Engineer: The target is an anti-sigma regulatory factor from Paenibacillaceae.

Target sequence: MEMELFNISRLSDAIYARQRGREMAKEIGFGIVDQTRIAFTISELTNSTATMHEMSHLMIGRLESEKGEAGIELTLVGEDNCFLDLELKWIAVWSEEWDITVNRKRGTCFSLRKWIPLPYGMETTSMKMQHFALGEE

Starting minibinder: PTLEELKKARDRVLPDHLYYLERLEKDGTKAEAQAAGDSSWEAFEKVAAALDEVIVKYKKGEYKGKLTDEQKAVIAAV

Predicted complex (target, then binder):
């Protein structure tokens, strides 16, 4: 539930991963628009490896911030230059909606994170209640 | 159908679907929107998968402009 790992080597793997990603986004609490955007981003991340017959690994994980925000993380790991084509798309398109981290030490690891914004009051309710307990301890 | 026509169809599927979902979120309760979104996802996924299969074959050099009858039917339903 917190994390699911996918081995991506063919299109059927990528299609399954985006279906699971939509369901995980639903379980996390994303609205139906973001459920579809998340699923399609998974397809954009994984379809190029399915095209090139290369192995990559996708991890889909649930996040929680210190403020109590729920989120989702997509992490793609591979060894191949096919990810270079995705980098331009990430900068131009996804950087406005996703928090992106790239690590290139041993192959390439891309992590994309998206958050559900807290409603006003809710972003401070968990922190305020925790603050009352912790700050007055 | 040509690769350009397939890419154009693929490029239209997502924005049109997102617009529909935005209306569902505005017009209903969260549960109502989710139920309608789940139902529409099934139809959307069939079209997206069919287009993805053809586009991937094109990128591999394996597609020669022929679609199966099933693929044609799914794409035509869009």
């Amino acid at each position: 539930m917190e994390m699911e790992l996918f081995n991506i080597s063919r299109l059927s793997d990528a299609i399954y991963a985006r279906q699971r990603g939509r369901e995980m986004a639903k379980e996390i609490g994303f609205g139906i628009v973001d459920q579809t955007r998340i699923a399609f981003t998974i397809s954009e991340l994984t379809n190029s490896t399915a095209t090139m017959h290369e192995m990559s690994h996708l991890m889909i994980g649930r996040l929680e911030s210190e403020k109590g925000e729920a989120g989702i993380e997509l992490t793609l790991v591979g060894e191949d230059n096919c990810f270079l084509d995705l980098e331009l798309k990430w900068i131009a398109v996804w950087s406005e909606e996703w928090d992106i981290t790239v690590n290139r030490k041993r192959g390439t690891c891309f992590s994309l994170r998206k958050w559900i914004p807290l409603p006003y009051g809710m972003e401070t309710t968990s922190m305020k209640m925790q603050h009352f307990a912790l700050g007055e301890e | 159908p040509t690769l350009e026509e397939l890419k154009k169809a693929r490029d239209r599927v997502l924005p049109d679907h997102l617009y529909y979902l935005e209306r569902l979120e505005k017009d209903g309760t969260k549960a109502e929107a989710q139920a309608a979104g789940d139902s529409s996802w099934e139809a959307f996924e069939k079209v997206a998968a069919a287009l993805d299969e053809v586009i991937v074959k094109y990128k591999k050099g394996e597609y020669k402009g022929k679609l199966t009858d099933e693929q044609k039917a799914v794409i035509a339903a869009v």

Analyst: Every structure and binding outcome here is computed, not measured.

Engineer: The first trial is A33F, in the binder's second helix, where alanine just grazes target I32. True or false: it would outperform the starting design, our baseline.

Analyst: False, it is predicted to underperform badly. No reliable bound arrangement emerges, perhaps because the ring is too large for the space beside I32.

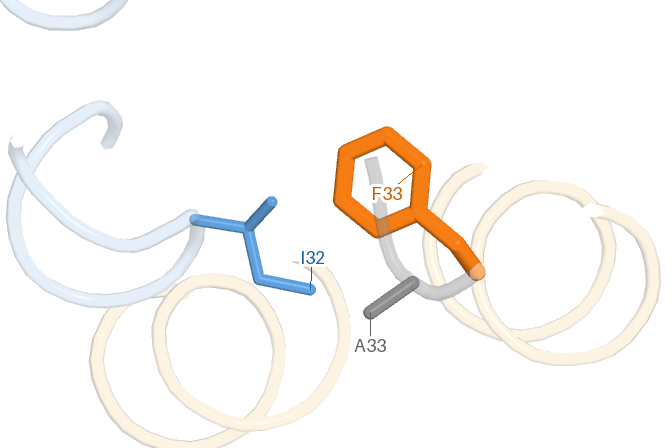
A33F laid onto the baseline pose near I32, with the old side chain gray, the new one orange and target residues blue. The close-ups each come from a single predicted structure, whose polar contacts are dashed; some don't hold up in repeat predictions, and the text doesn't count them.

Engineer: Binder D38, also in the second helix, forms salt bridges with target R22 and K26. Is the effect of D38N on affinity positive, negative or null?

Analyst: Negative, in the prediction. Asparagine manages a hydrogen bond to R22 but loses the salt bridges, and the backbone of binder G37 lets go of R22. This positive patch probably needs a negative partner.

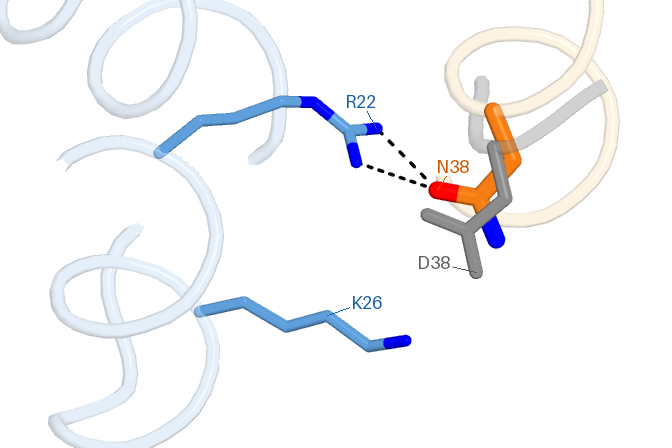
D38N with target R22 and K26.

Engineer: In the first helix, binder L18 rests against target T36 and R37. Does L18Y improve binding over the baseline?

Analyst: No, predicted binding declines. Tyrosine contacts target V33 and hydrogen-bonds to R37, but leaves T36. The new bond apparently cannot make up for leucine's fit.

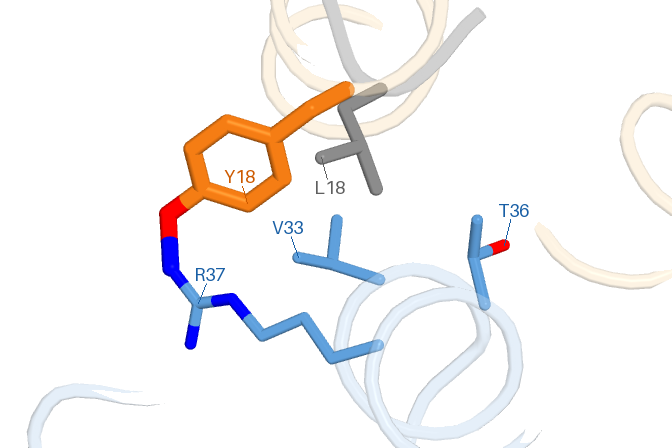
L18Y with target V33, T36 and R37.

Engineer: Binder R10, in the first helix, has no steady contact with the target. Is the R10D variant a stronger binder or a weaker one?

Analyst: A far weaker one, as modelled, with no dependable docking. The baseline contacts don't explain this, though reversing the charge may disturb longer-range attraction.

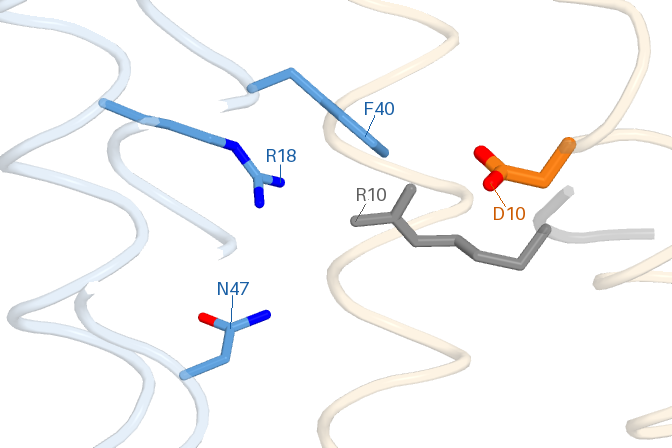
R10D laid onto the baseline pose near target R18, F40 and N47.

Engineer: Back to binder D38, the partner of target R22 and K26. Does D38Y weaken the interaction?

Analyst: Yes, the predicted interaction weakens severely, and the binder cannot be placed with confidence. Tyrosine removes the charge, as asparagine does, and its bulk probably adds to the harm.

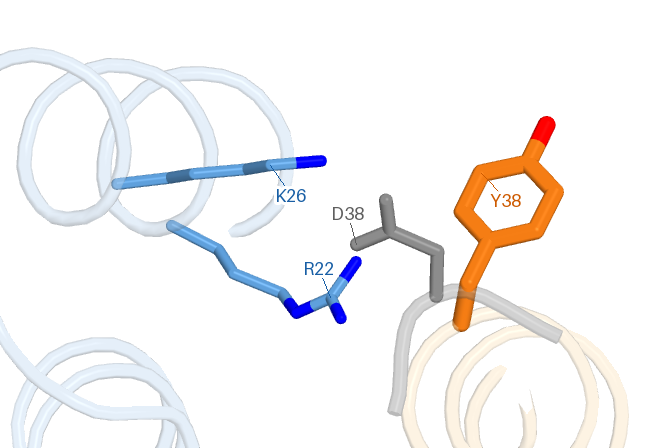
D38Y with target R22 and K26.

Engineer: Summarise the consequence of R10M, replacing that binder arginine with no settled partner.

Analyst: Greatly reduced predicted binding, again without a trustworthy pose. A neutral side chain fails as an acidic one does, which suggests that arginine itself, perhaps its positive charge, contributes something.

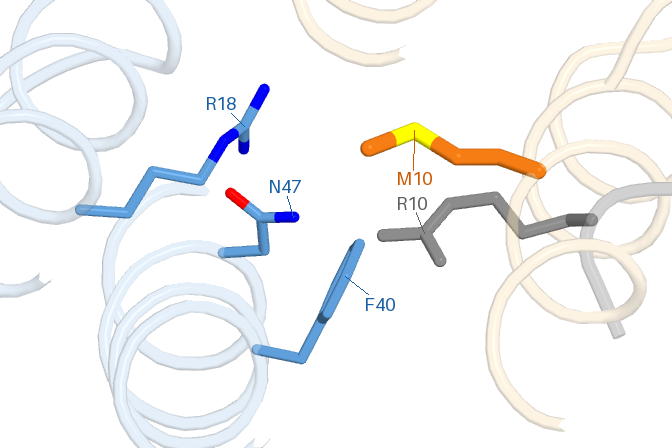
R10M with target R18, F40 and N47.

Engineer: Binder E25, in the first helix, lies against target G31, I32 and V33 and hydrogen-bonds to the I32 backbone. True or false: E25V would outperform the baseline.

Analyst: False, the two are predicted to roughly tie. Valine only brushes I32 and V33. Elsewhere, binder V13 meets target F40 and binder D52 hydrogen-bonds to target N47, while some other packing is lost. The backbone bond seems dispensable.

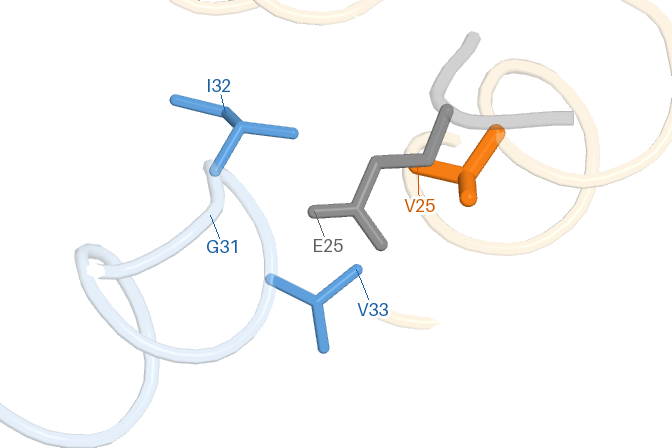
E25V with target G31, I32 and V33.

Engineer: In the second helix, binder Q34 leans on target K26 and hydrogen-bonds to target Q35. Is the effect of Q34V positive, negative or null?

Analyst: Strongly negative in the prediction, which finds no convincing complex. Valine is shorter and its side chain cannot hydrogen-bond, so it probably cannot stand in for glutamine at Q35.

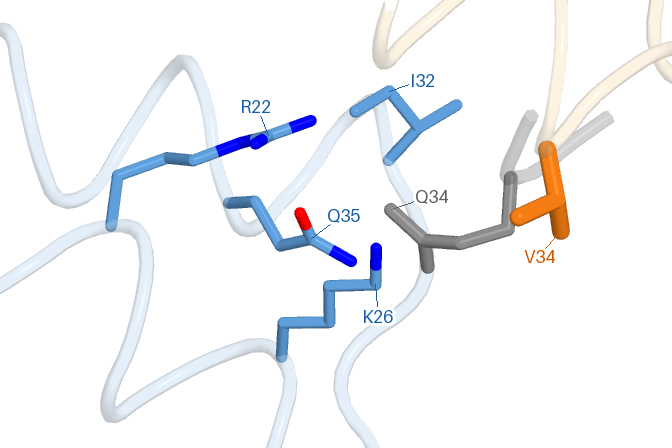
Q34V with target R22, K26, I32 and Q35.

Engineer: Does Q34R, replacing the same glutamine between target K26 and Q35, improve binding?

Analyst: No, computed binding declines steeply, and the placement is again uncertain. Arginine can hydrogen-bond, but brings positive charge near target R22 and K26. Together with valine, it suggests the site wants glutamine's combination of length and neutral polarity.

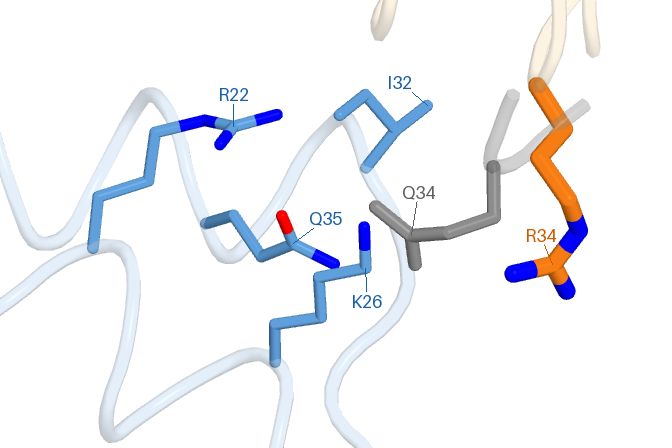
Q34R with target R22, K26, I32 and Q35.

Engineer: E25L replaces the binder glutamate that bonds to the backbone of target I32. Stronger binder or weaker?

Analyst: Neither; it is expected to bind about equally. Leucine makes only glancing contact with I32 and V33. Binder H17 gains contact with target T36, while binder L21 and E22 come away from V33. Such shifts may offset each other.

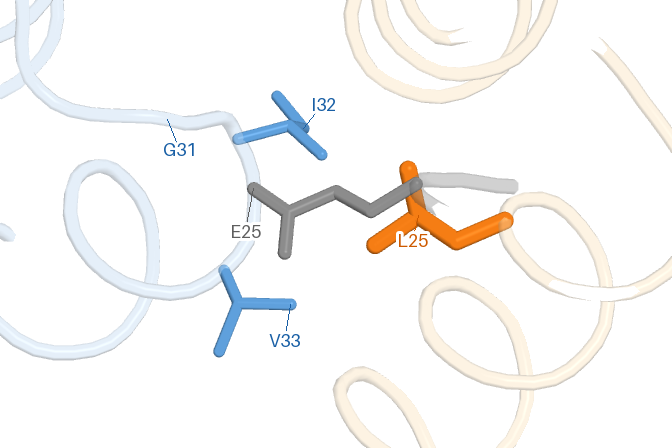
E25L with target G31, I32 and V33.

Engineer: Binder W41, in the second helix, lies across target Q19, R22 and A39. Does W41E weaken the interaction?

Analyst: Yes, the modelled interaction weakens. Glutamate forms a salt bridge with R22, hydrogen-bonds to target T36 and touches target I32, but it leaves Q19 and A39, and binder E45 also loses Q19. The broad ring is probably worth more here than another charge pair.

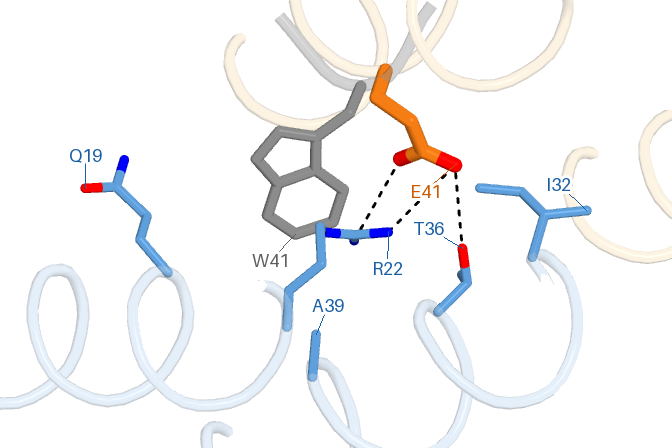
W41E with target Q19, R22, I32, T36 and A39.

Engineer: Binder K59, late in the second helix, only skims target T51. Summarise the consequence of K59M.

Analyst: Enhanced predicted binding, so this becomes the baseline. Methionine has no steady target contact here, though binder E53 now reaches target I15. Shedding a charge at the interface edge may help, but the contacts give no clear reason.

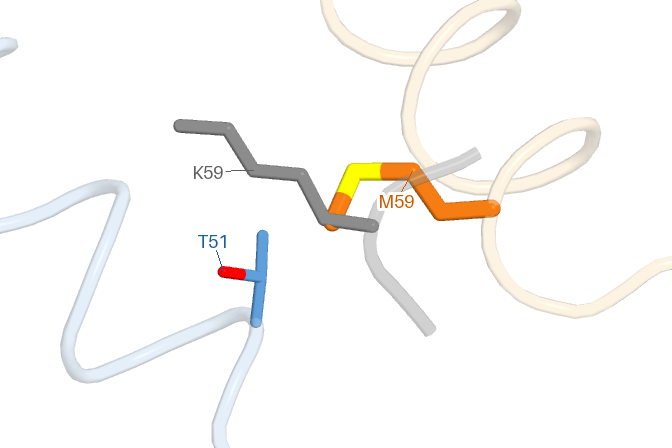
K59M with target T51.

Engineer: Nearby, binder V56 sits against target L11. True or false: adding V56N would outperform the new baseline.

Analyst: False, the prediction is about a tie, so valine stays. Asparagine also rests on L11, suggesting that this contact tolerates a polar side chain of similar size.

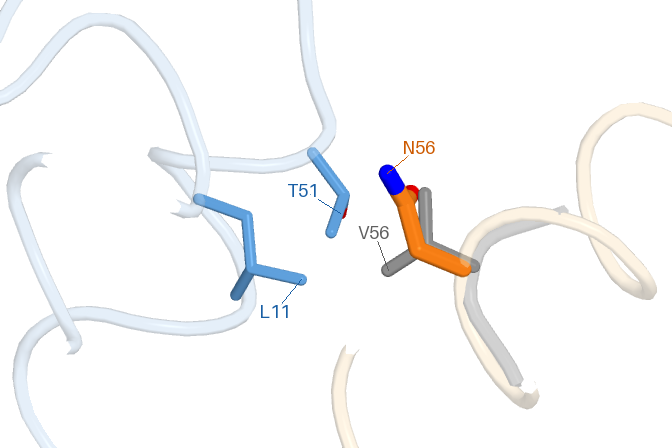
V56N with target L11 and T51.

Engineer: Binder E45, midway along the second helix, forms a salt bridge with target R18, and both touches and hydrogen-bonds to target Q19. Is the effect of E45Y positive, negative or null?

Analyst: Predicted to be strongly negative. Tyrosine lies against target R18, A39 and F40, but the salt bridge and the Q19 bond disappear. Binder L21, L24 and E25 also lose contacts around target I32 and V33. The ring probably both removes a charged anchor and shifts the binder.

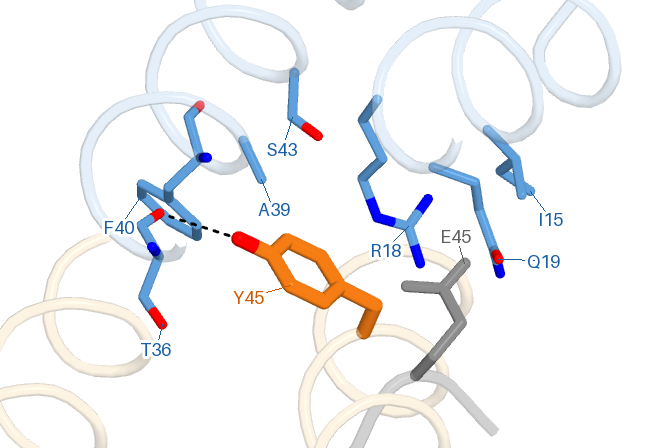
E45Y with nearby target residues, including R18, Q19, A39 and F40.

Engineer: D38I replaces the binder aspartate paired with target R22 and K26. Does binding improve?

Analyst: No, predicted binding falls sharply, with no credible bound pose. Every replacement tried here removes the negative charge, and asparagine, the closest in shape and polarity, costs least. Both charge and fit seem to matter.

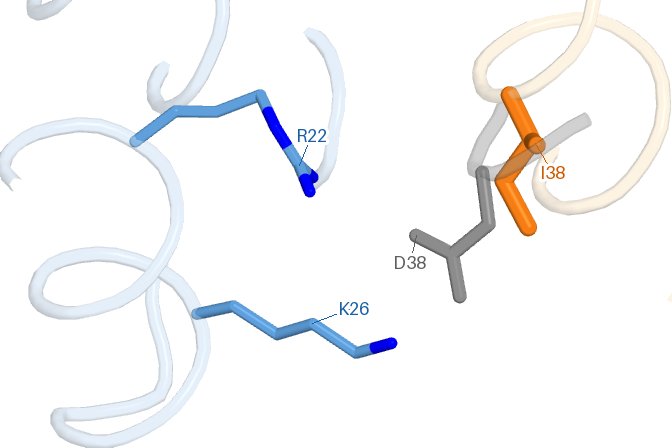
D38I with target R22 and K26.

Engineer: In the first helix, binder L14 presses on target F40. Is the L14I variant stronger or weaker?

Analyst: Stronger, by prediction, and it joins K59M in the baseline. Isoleucine keeps the F40 contact, and binder A48 now meets that ring too. The different branching may seat F40 better between the helices, even though binder R10 nears the like-charged target R18 and binder E53 leaves target I15.

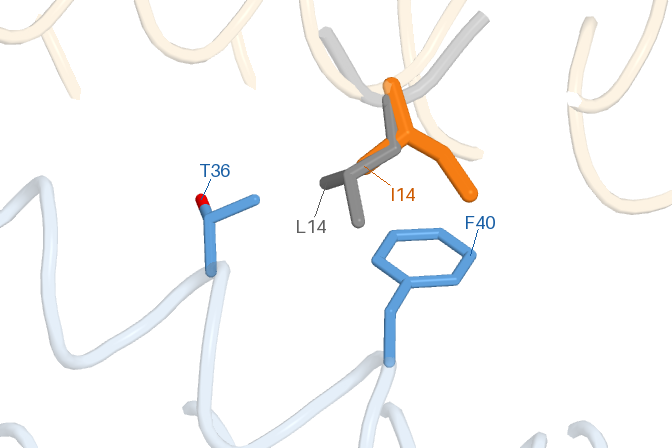
L14I with target T36 and F40.

Engineer: Does E45D, shortening the binder glutamate that holds target R18 and Q19, weaken the interaction?

Analyst: No, the computed interaction is essentially unaffected, and glutamate stays. Aspartate preserves the salt bridge and the Q19 contacts, adding a backbone hydrogen bond with R18. Set beside tyrosine, this suggests the acidic group matters more than its exact reach.

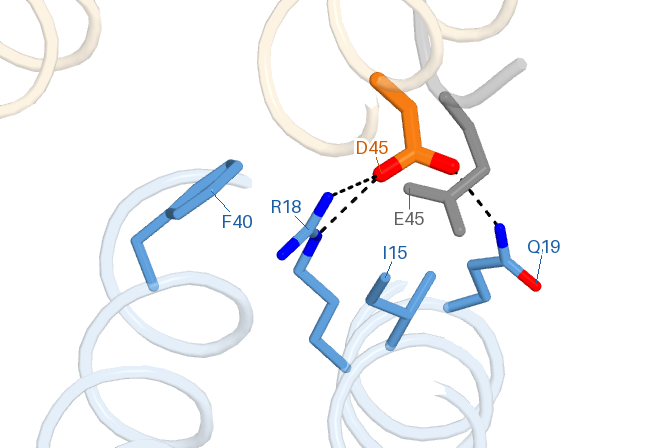
E45D with target I15, R18, Q19 and F40.

Engineer: Binder P15 sits within the first helix and makes no lasting target contact. Summarise the consequence of P15A.

Analyst: Enhanced binding in the model, and it is carried forward. Alanine has no steady contact either, and binder L21, L24 and G37 each give up an interaction, so the contacts don't explain the gain. Proline interrupts helical hydrogen bonding, and alanine may steady the helix carrying binder I14 and L18.

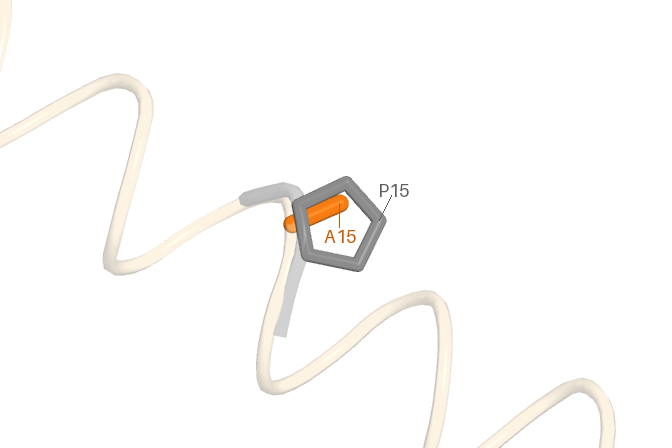
P15A, with no target residue close enough to be drawn.

Engineer: Binder E25 now touches target I32 and V33 and hydrogen-bonds to their backbone. True or false: E25I would outperform the baseline.

Analyst: False, they are predicted to be about level, so glutamate remains. Isoleucine nestles against I32 and V33 without the hydrogen bonds. As with valine and leucine, a hydrophobic side chain seems to serve about as well.

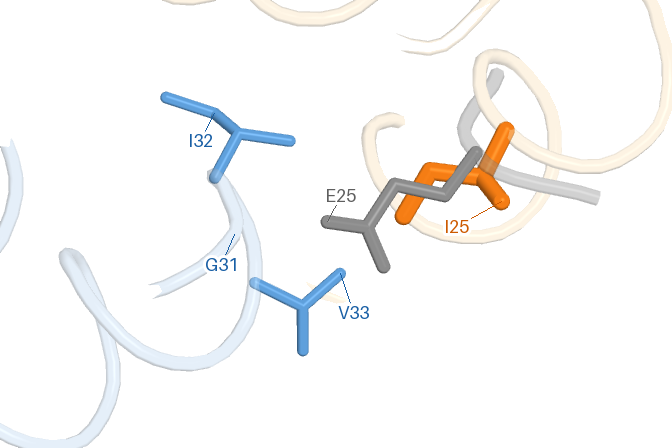
E25I with target G31, I32 and V33.

Engineer: Which design is best overall?

Analyst: The one combining K59M, L14I and P15A. It is predicted to bind far better than the start, with a confidently modelled interface.

Final sequence: PTLEELKKARDRVIADHLYYLERLEKDGTKAEAQAAGDSSWEAFEKVAAALDEVIVKYMKGEYKGKLTDEQKAVIAAV

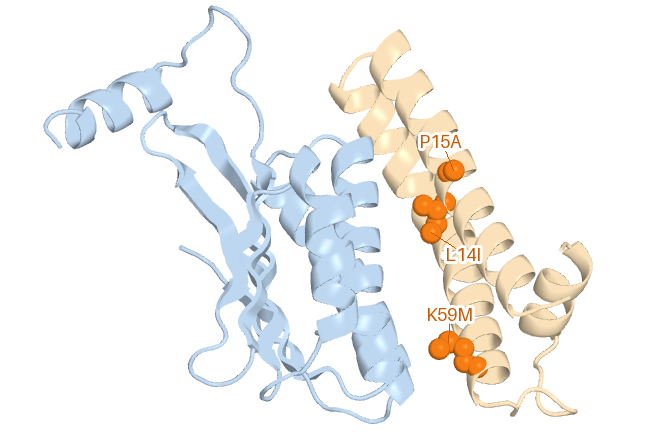
The final complex, with the target pale blue, the binder pale orange and side chains that differ from the start as orange spheres.

Engineer: What does this target want from a binder?

Analyst: The predictions favor acidic side chains facing its basic ones: aspartate at binder 38 for target R22 and K26, and glutamate or aspartate at 45 for target R18 and Q19. They favor glutamine at 34 for target Q35, and arginine at 10, which forms a salt bridge with target E44 in the final model.

For packing, they favor isoleucine at binder 14 against target F40, leucine at 18 against target T36 and R37, and tryptophan at 41 against target R22. Alanine is preferred to proline at 15, and methionine to lysine at 59, where it finally rests on target T51. Binder positions 25 and 56 tolerate the replacements tried.

The predictions argue against aromatic rings at binder 18, 33, 38 and 45, against losing the charge at 10, 38 or 45, and against valine or arginine at 34, or trading the ring at 41 for an acid.